Designing a minibinder for an ArsR/SmtB family transcription factor

The surface this binder covers is a largely hydrophobic patch of helices, rich in leucine and isoleucine and bordered by serine-bearing loops. It belongs to an ArsR/SmtB family transcription factor from Lactobacillaceae, and the sequence used may be just one domain of that protein. All structures and binding outcomes here are computed, and none is measured.

Target: MEILDLLIQAPKSVEEISKELKISVANTSRHLQVLRDSHLVKTERDGNRIIYSLSSPLITKLIQLLTDIKAKTSFLK

Starting binder, 72 residues: SPAEEARMKRIIYYIVEKLGEKNPDIDPDALLDTLLEILEEYGGGAEDVIYDIAKGFLTPDDLAEIYRKADQ

Predicted starting complex, target first:
Amino acid sequence: MEILDLLIQAPKSVEEISKELKISVANTSRHLQVLRDSHLVKTERDGNRIIYSLSSPLITKLIQLLTDIKAKTSFLK
Amino acid sequence: SPAEEARMKRIIYYIVEKLGEKNPDIDPDALLDTLLEILEEYGGGAEDVIYDIAKGFLTPDDLAEIYRKADQ
């Protein structure tokens, strides 16, 4: 969910997400692949970088509704 | 198919119900409306999207119960 919260703000590269969350590029890329396989994010090439964004405005709305829940119910993580 | 659509609506309803039980601050009507719109937009792919999001908030036991109830 933390990656999705960042993508609500703006499309971002793997490196930008890695820096903001203070996790490795490798782990960030692994999480993004899971999200892409789940159709939650999409990609666009910007020069030699891959830019991730949420796949639909409906996904954005859903994540915003669930962000409050995730903060309060993450005890099972 | 009408039967599969009805099944997905039951799954969505039970997801919203379970999330509301676990988090009283949720807006269940807004969540329900949003999930129903995703069902319409994604069609056959909607189940994968909804399930993968639900996995982030519900336990495997919750999800198994929801699917059992939806399948009757």

The binder meets the target mainly through its second and third helices. Every mutation is in the binder, and each mutant is made from and compared with the best design so far, initially the starting sequence.

What does E41F do to binding? Prediction: it weakens binding. In helix 2, the binder's E41 hydrogen-bonds to target S56 and rests against target L58. Phenylalanine cannot make that bond, which may explain the decline, although the mutant has no reliable modelled pose to check. E41 stays.

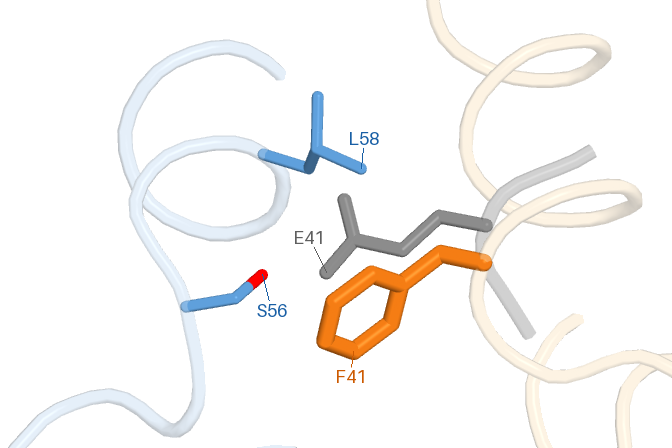
E41F beside target S56 and L58, with the old side chain in gray, the new one in orange and target residues in blue. These views use one predicted model apiece and draw its polar contacts as dashes; the text counts only contacts that most of the models share.

How is binding affected by T34L + E37D + V49E? Prediction: very negatively. In helix 2, T34 lies against target K61 and L62, and E37 against target L58. In helix 3, V49 grazes target S38, H39, L40 and I59. Placing a charge near that partly hydrophobic group could be costly, but the mutant's position is uncertain and no single mutation can be blamed. All are dropped.

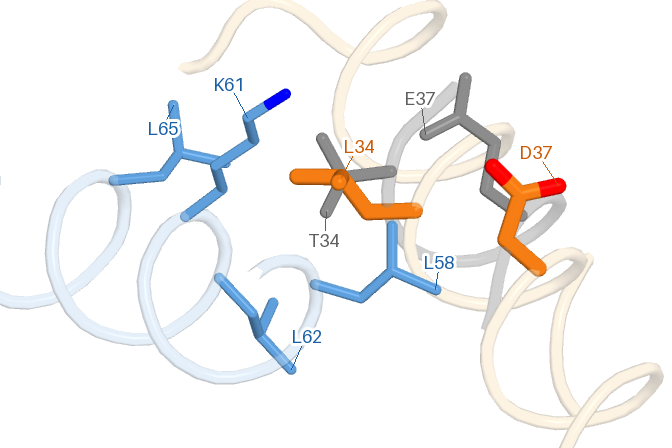
T34L and E37D with target L58, K61, L62 and L65.

Statement: I26V + I38W would impair recognition of the target. True? Prediction: true, and severely. The binder's loop residue I26 touches target I69, while I38 in helix 2 fits against target L58 and L62. Valine shortens one contact and tryptophan may overcrowd the other, though no dependable pose emerges to tell these effects apart. Both isoleucines stay.

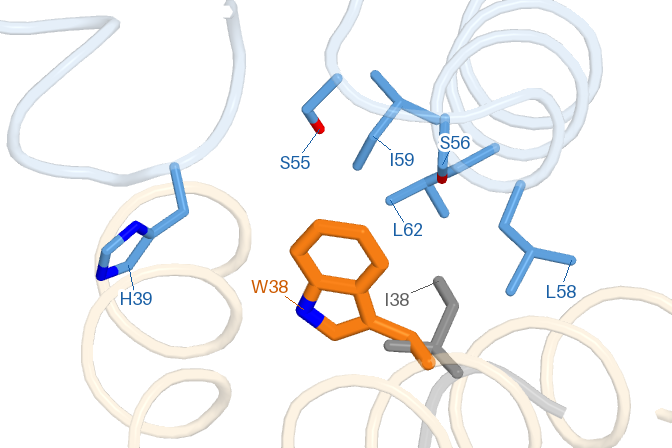
I38W among target H39, S55, S56, L58, I59 and L62.

Does L35D + E41P + Y42P improve or worsen binding? Prediction: it worsens it greatly. Before the change, binder L35 contacts target L62, E41 bonds to target S56, and Y42 bonds to target S55 while leaning on S56 and I59. The mutant cannot be placed with confidence. Aspartate puts a charge at a hydrophobic contact, and consecutive prolines probably disrupt helix 2 as well as removing its hydrogen bonds to the target. None is kept.

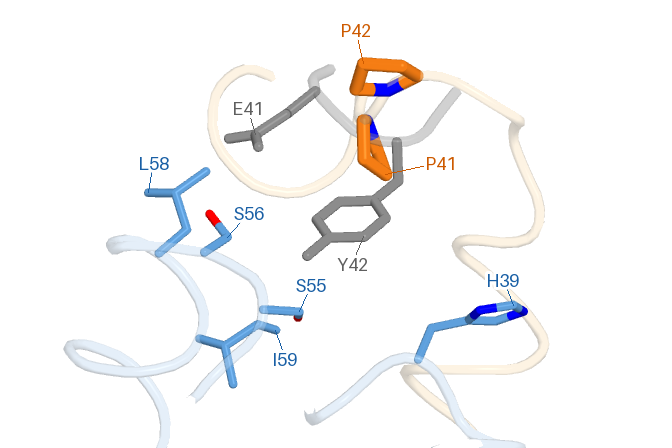
E41P and Y42P, laid onto the earlier design's pose, with target H39, S55, S56, L58 and I59.

If you tried D25G, what would you anticipate for binding? Prediction: essentially no change. The binder's loop residue D25 forms a salt bridge with target K72, whereas glycine makes no lasting contact. The bridge seems to contribute little, perhaps because water competes well for charges at the edge of an interface. With nothing gained, D25 remains.

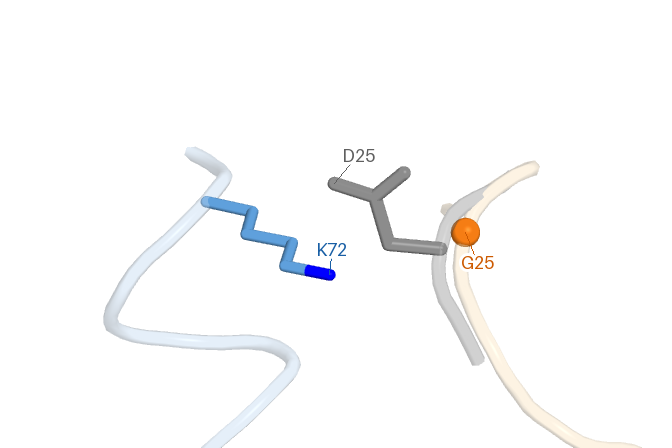
D25G and target K72.

What does I26L + E41I + I53F do to binding? Prediction: it weakens binding. I26 normally meets target I69, E41 bonds to target S56, and I53 in helix 3 sits against target L40 and L62. The new contacts are unknown because the pose is uncertain. Losing the E41 bond is again a plausible cause, but the bulkier ring at 53 or the reshaped side chain at 26 could contribute. The mutant is set aside.

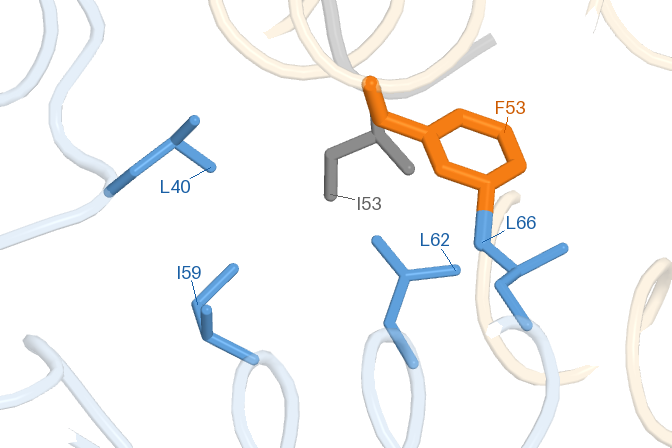
I53F with target L40, I59, L62 and L66.

How is binding affected by I26Q + E41L? Prediction: negatively. Glutamine brings a polar group to the binder's contact with target I69. Leucine might suit target L58, but it cannot replace the bond from E41 to target S56. Either could matter, and there is no trustworthy pose to decide between them. The starting sequence is still the best design so far.

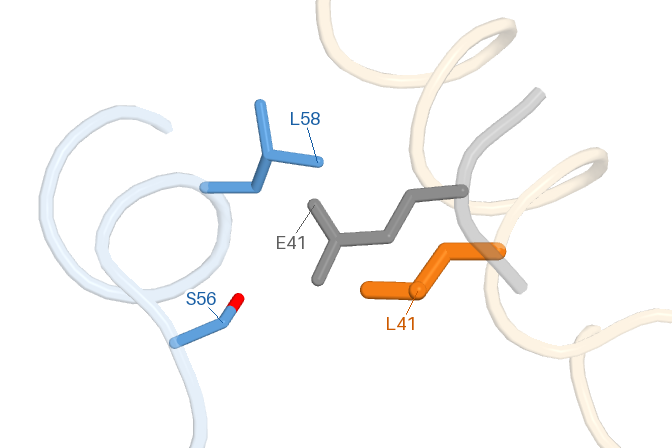
E41L next to target S56 and L58.

Statement: E37D + I53L + F57Y would impair recognition of the target. True? Prediction: not true; recognition stays steady. D37 still touches target L58, and L53 still meets target L40 and L62. In helix 3, F57 contacts target M1, L66 and K70, while tyrosine keeps only L66. These conservative changes appear tolerable together, hinting that the contacts with M1 and K70 are dispensable. They are not carried forward.

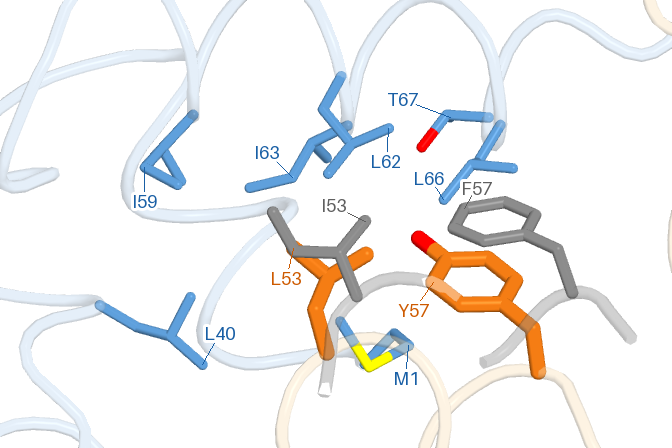
I53L and F57Y with target M1, L40, I59, L62, I63 and L66.

Does A30L + Y42N + I53L improve or worsen binding? Prediction: it worsens it. A30 in helix 2 lies against target L65, Y42 reaches target S55, S56 and I59, and I53 meets target L40 and L62. No convincing pose is found for the mutant. Since I53L was tolerated in the previous combination, crowding at 30 or loss of the ring at 42 is the likelier cause. All are discarded.

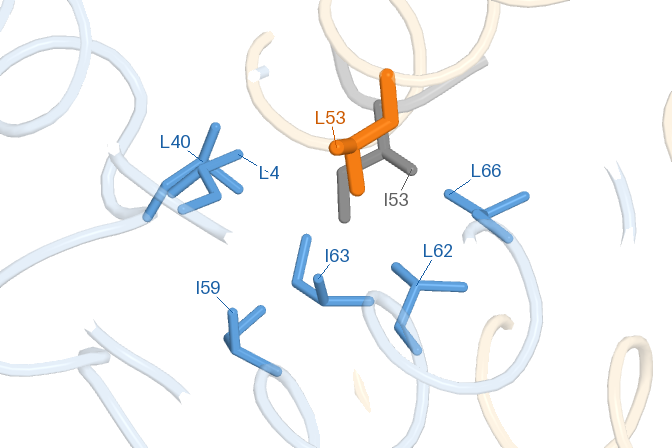
I53L amid target L4, L40, I59, L62, I63 and L66.

If you tried L35M + V49I, what would you anticipate for binding? Prediction: essentially no change. Methionine preserves the binder's contact with target L62. Isoleucine settles against target H39, which valine only brushed, and the hydrogen bond from binder Y42 moves from target S55 to S56. The interface seems to absorb these hydrophobic swaps without benefit, and neither is kept.

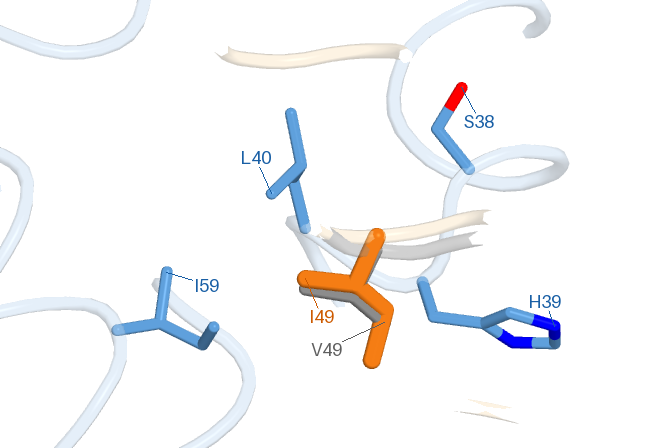
V49I with target S38, H39, L40 and I59.

What does L35I do to binding? Prediction: it weakens binding. The binder's leucine rests on target L62, and with isoleucine the pose becomes uncertain. Shape may therefore matter along with hydrophobicity. Isoleucine branches next to the backbone, unlike leucine and the tolerated methionine, and may fit this helical position poorly. Leucine stays.

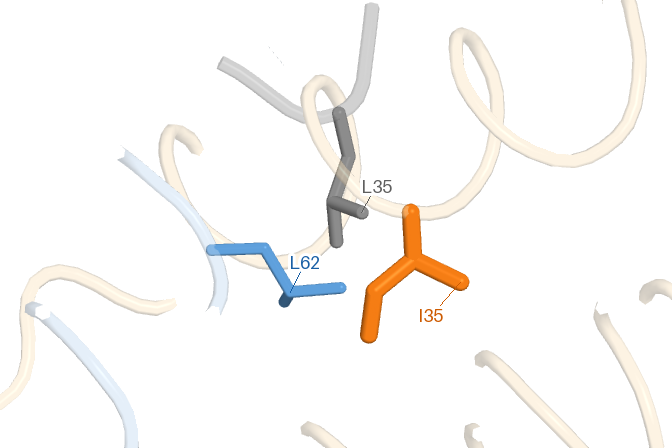
L35I beside target L62.

How is binding affected by D48P + D52Y? Prediction: very positively. Both sit in helix 3. D48 has no stable contact with the target, whereas proline rests on target S38. D52 hydrogen-bonds to that serine; tyrosine gives up the bond but lies across target L35, S38 and L40. Binder Y42 also gains packing against target S55. Covering hydrophobic surface while shedding negative charge plausibly outweighs the lost bond, though the credit belongs to the pair. This becomes the best design so far.

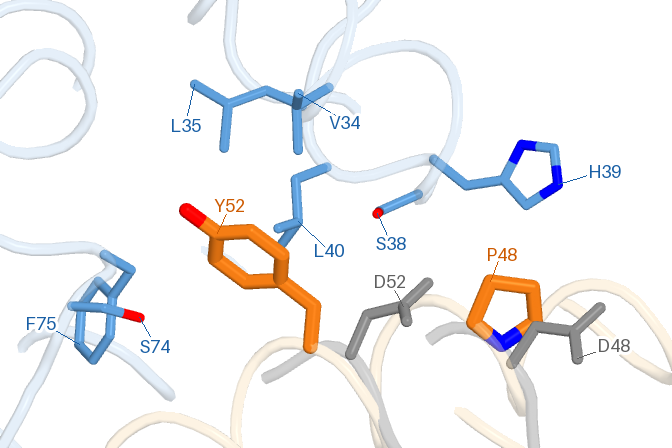
D48P and D52Y with target V34, L35, S38, H39 and L40.

Statement: L31F + L35K + V49L would impair recognition of the target. True? Prediction: true, and severely. In the best design so far, binder L31 in helix 2 touches target L66, and binder L35 touches target L62. V49 contacts target H39 and makes a backbone-to-backbone hydrogen bond with target S38. The mutant has no reliable placement. Lysine may bury a charge against L62, and the larger residues at 31 and 49 may crowd the interface. None is adopted.

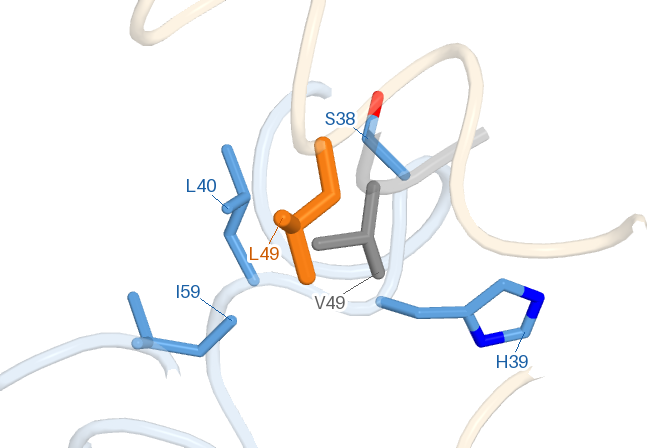
V49L with target S38, H39, L40 and I59.

Does F57Q improve or worsen binding? Prediction: it improves it. By this stage the binder's F57 packs only against target L66, and glutamine keeps that contact, so the contacts do not explain the gain. A polar tip may simply suit a partly exposed position better than a ring does. F57Q joins D48P + D52Y in the best design so far.

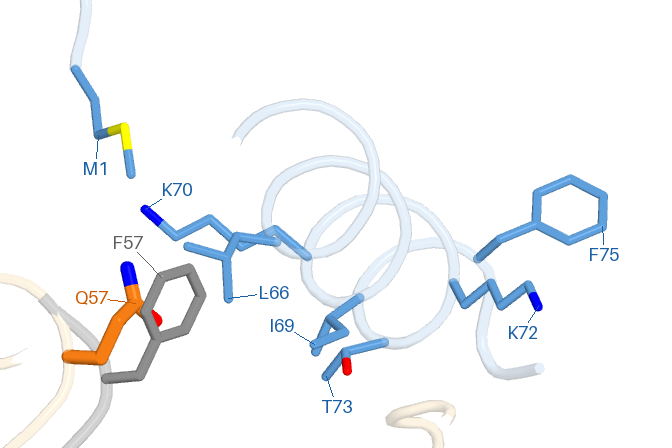
F57Q with target M1, L66, I69 and K70.

If you tried E41D + I53L, what would you anticipate for binding? Prediction: a decline. L53 keeps the contacts with target L40 and L62. D41 still touches target L58 but loses the hydrogen bond to target S56. Aspartate has the same charge as glutamate and is one carbon shorter, so reach appears to matter, although I53L may share the cost. Both are dropped.

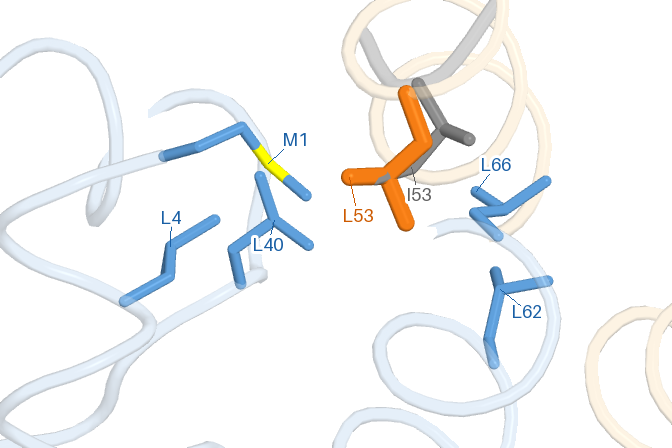
I53L with target M1, L4, L40, L62 and L66.

What does L31V + L35M + V49A do to binding? Prediction: it strengthens binding. L31 now only skims target L62 and L65, whereas valine packs against target L65 and L66. M35 holds the contact with target L62. A49 retains the backbone bond to target S38 and rests on target L40 instead of H39, while the binder's loop residue N23 loses touch with target I69. Smaller side chains at 31 and 49 may let the helices seat more snugly, but no mutation is tested alone. All three enter the best design so far.

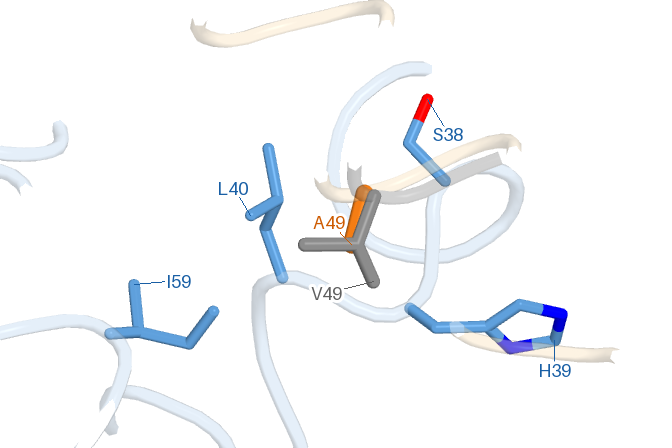
V49A with target S38, H39, L40 and I59.

How is binding affected by Y42L + P48D? Prediction: negatively. The binder's Y42 spreads over target H39, S55, S56 and I59 and hydrogen-bonds to S55, while leucine only just reaches H39. The restored D48 still touches target S38, as proline did. Losing the tyrosine is the more apparent cause, though the returning charge or the loss of proline could add to it. Neither is kept.

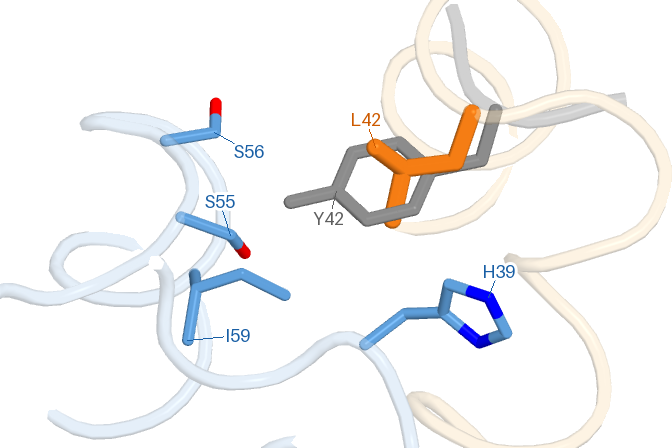
Y42L with target H39, S55, S56 and I59.

The best design overall carries L31V + L35M + D48P + V49A + D52Y + F57Q. It is predicted to bind far better than the starting sequence, with a confidently modelled interface.

Final binder: SPAEEARMKRIIYYIVEKLGEKNPDIDPDAVLDTMLEILEEYGGGAEPAIYYIAKGQLTPDDLAEIYRKADQ

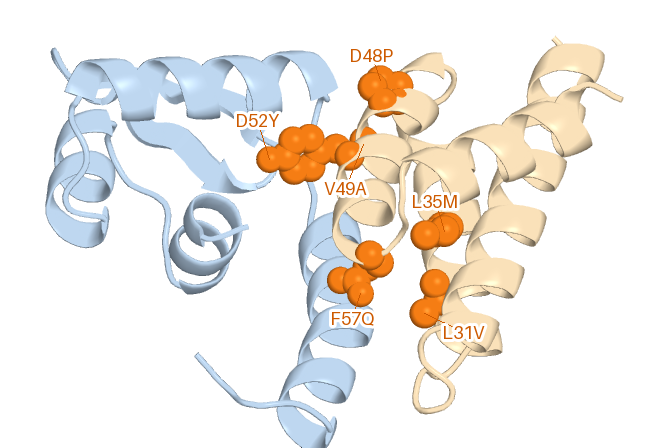
The final complex, with the target in pale blue, the binder in pale orange and side chains that differ from the start as orange spheres.

The predictions favor a well-fitted hydrophobic face against the target's L58, I59, L62, L65 and L66. Binder A30, V31, T34, M35, I38 and I53 supply it, with I26 covering target I69. Position 35 accepts leucine or methionine, while isoleucine does worse. Near target S38, the favored combination is proline at 48, a small alanine at 49 that keeps the backbone bond, and tyrosine at 52, which in the final design covers target L4, V34, L35 and L40.

At the polar border, the predictions favor glutamate at binder position 41 to reach target S56, and tyrosine at 42 to bond with target S55 and cover its neighbors. Every mutant replacing either fares worse. Glutamine is preferred to phenylalanine at 57, and the salt bridge from 25 appears optional. The changes to avoid, mostly inferred from combined mutations, are charges at 35 or 49, prolines within helix 2, and bulky rings at 31, 38 or 53.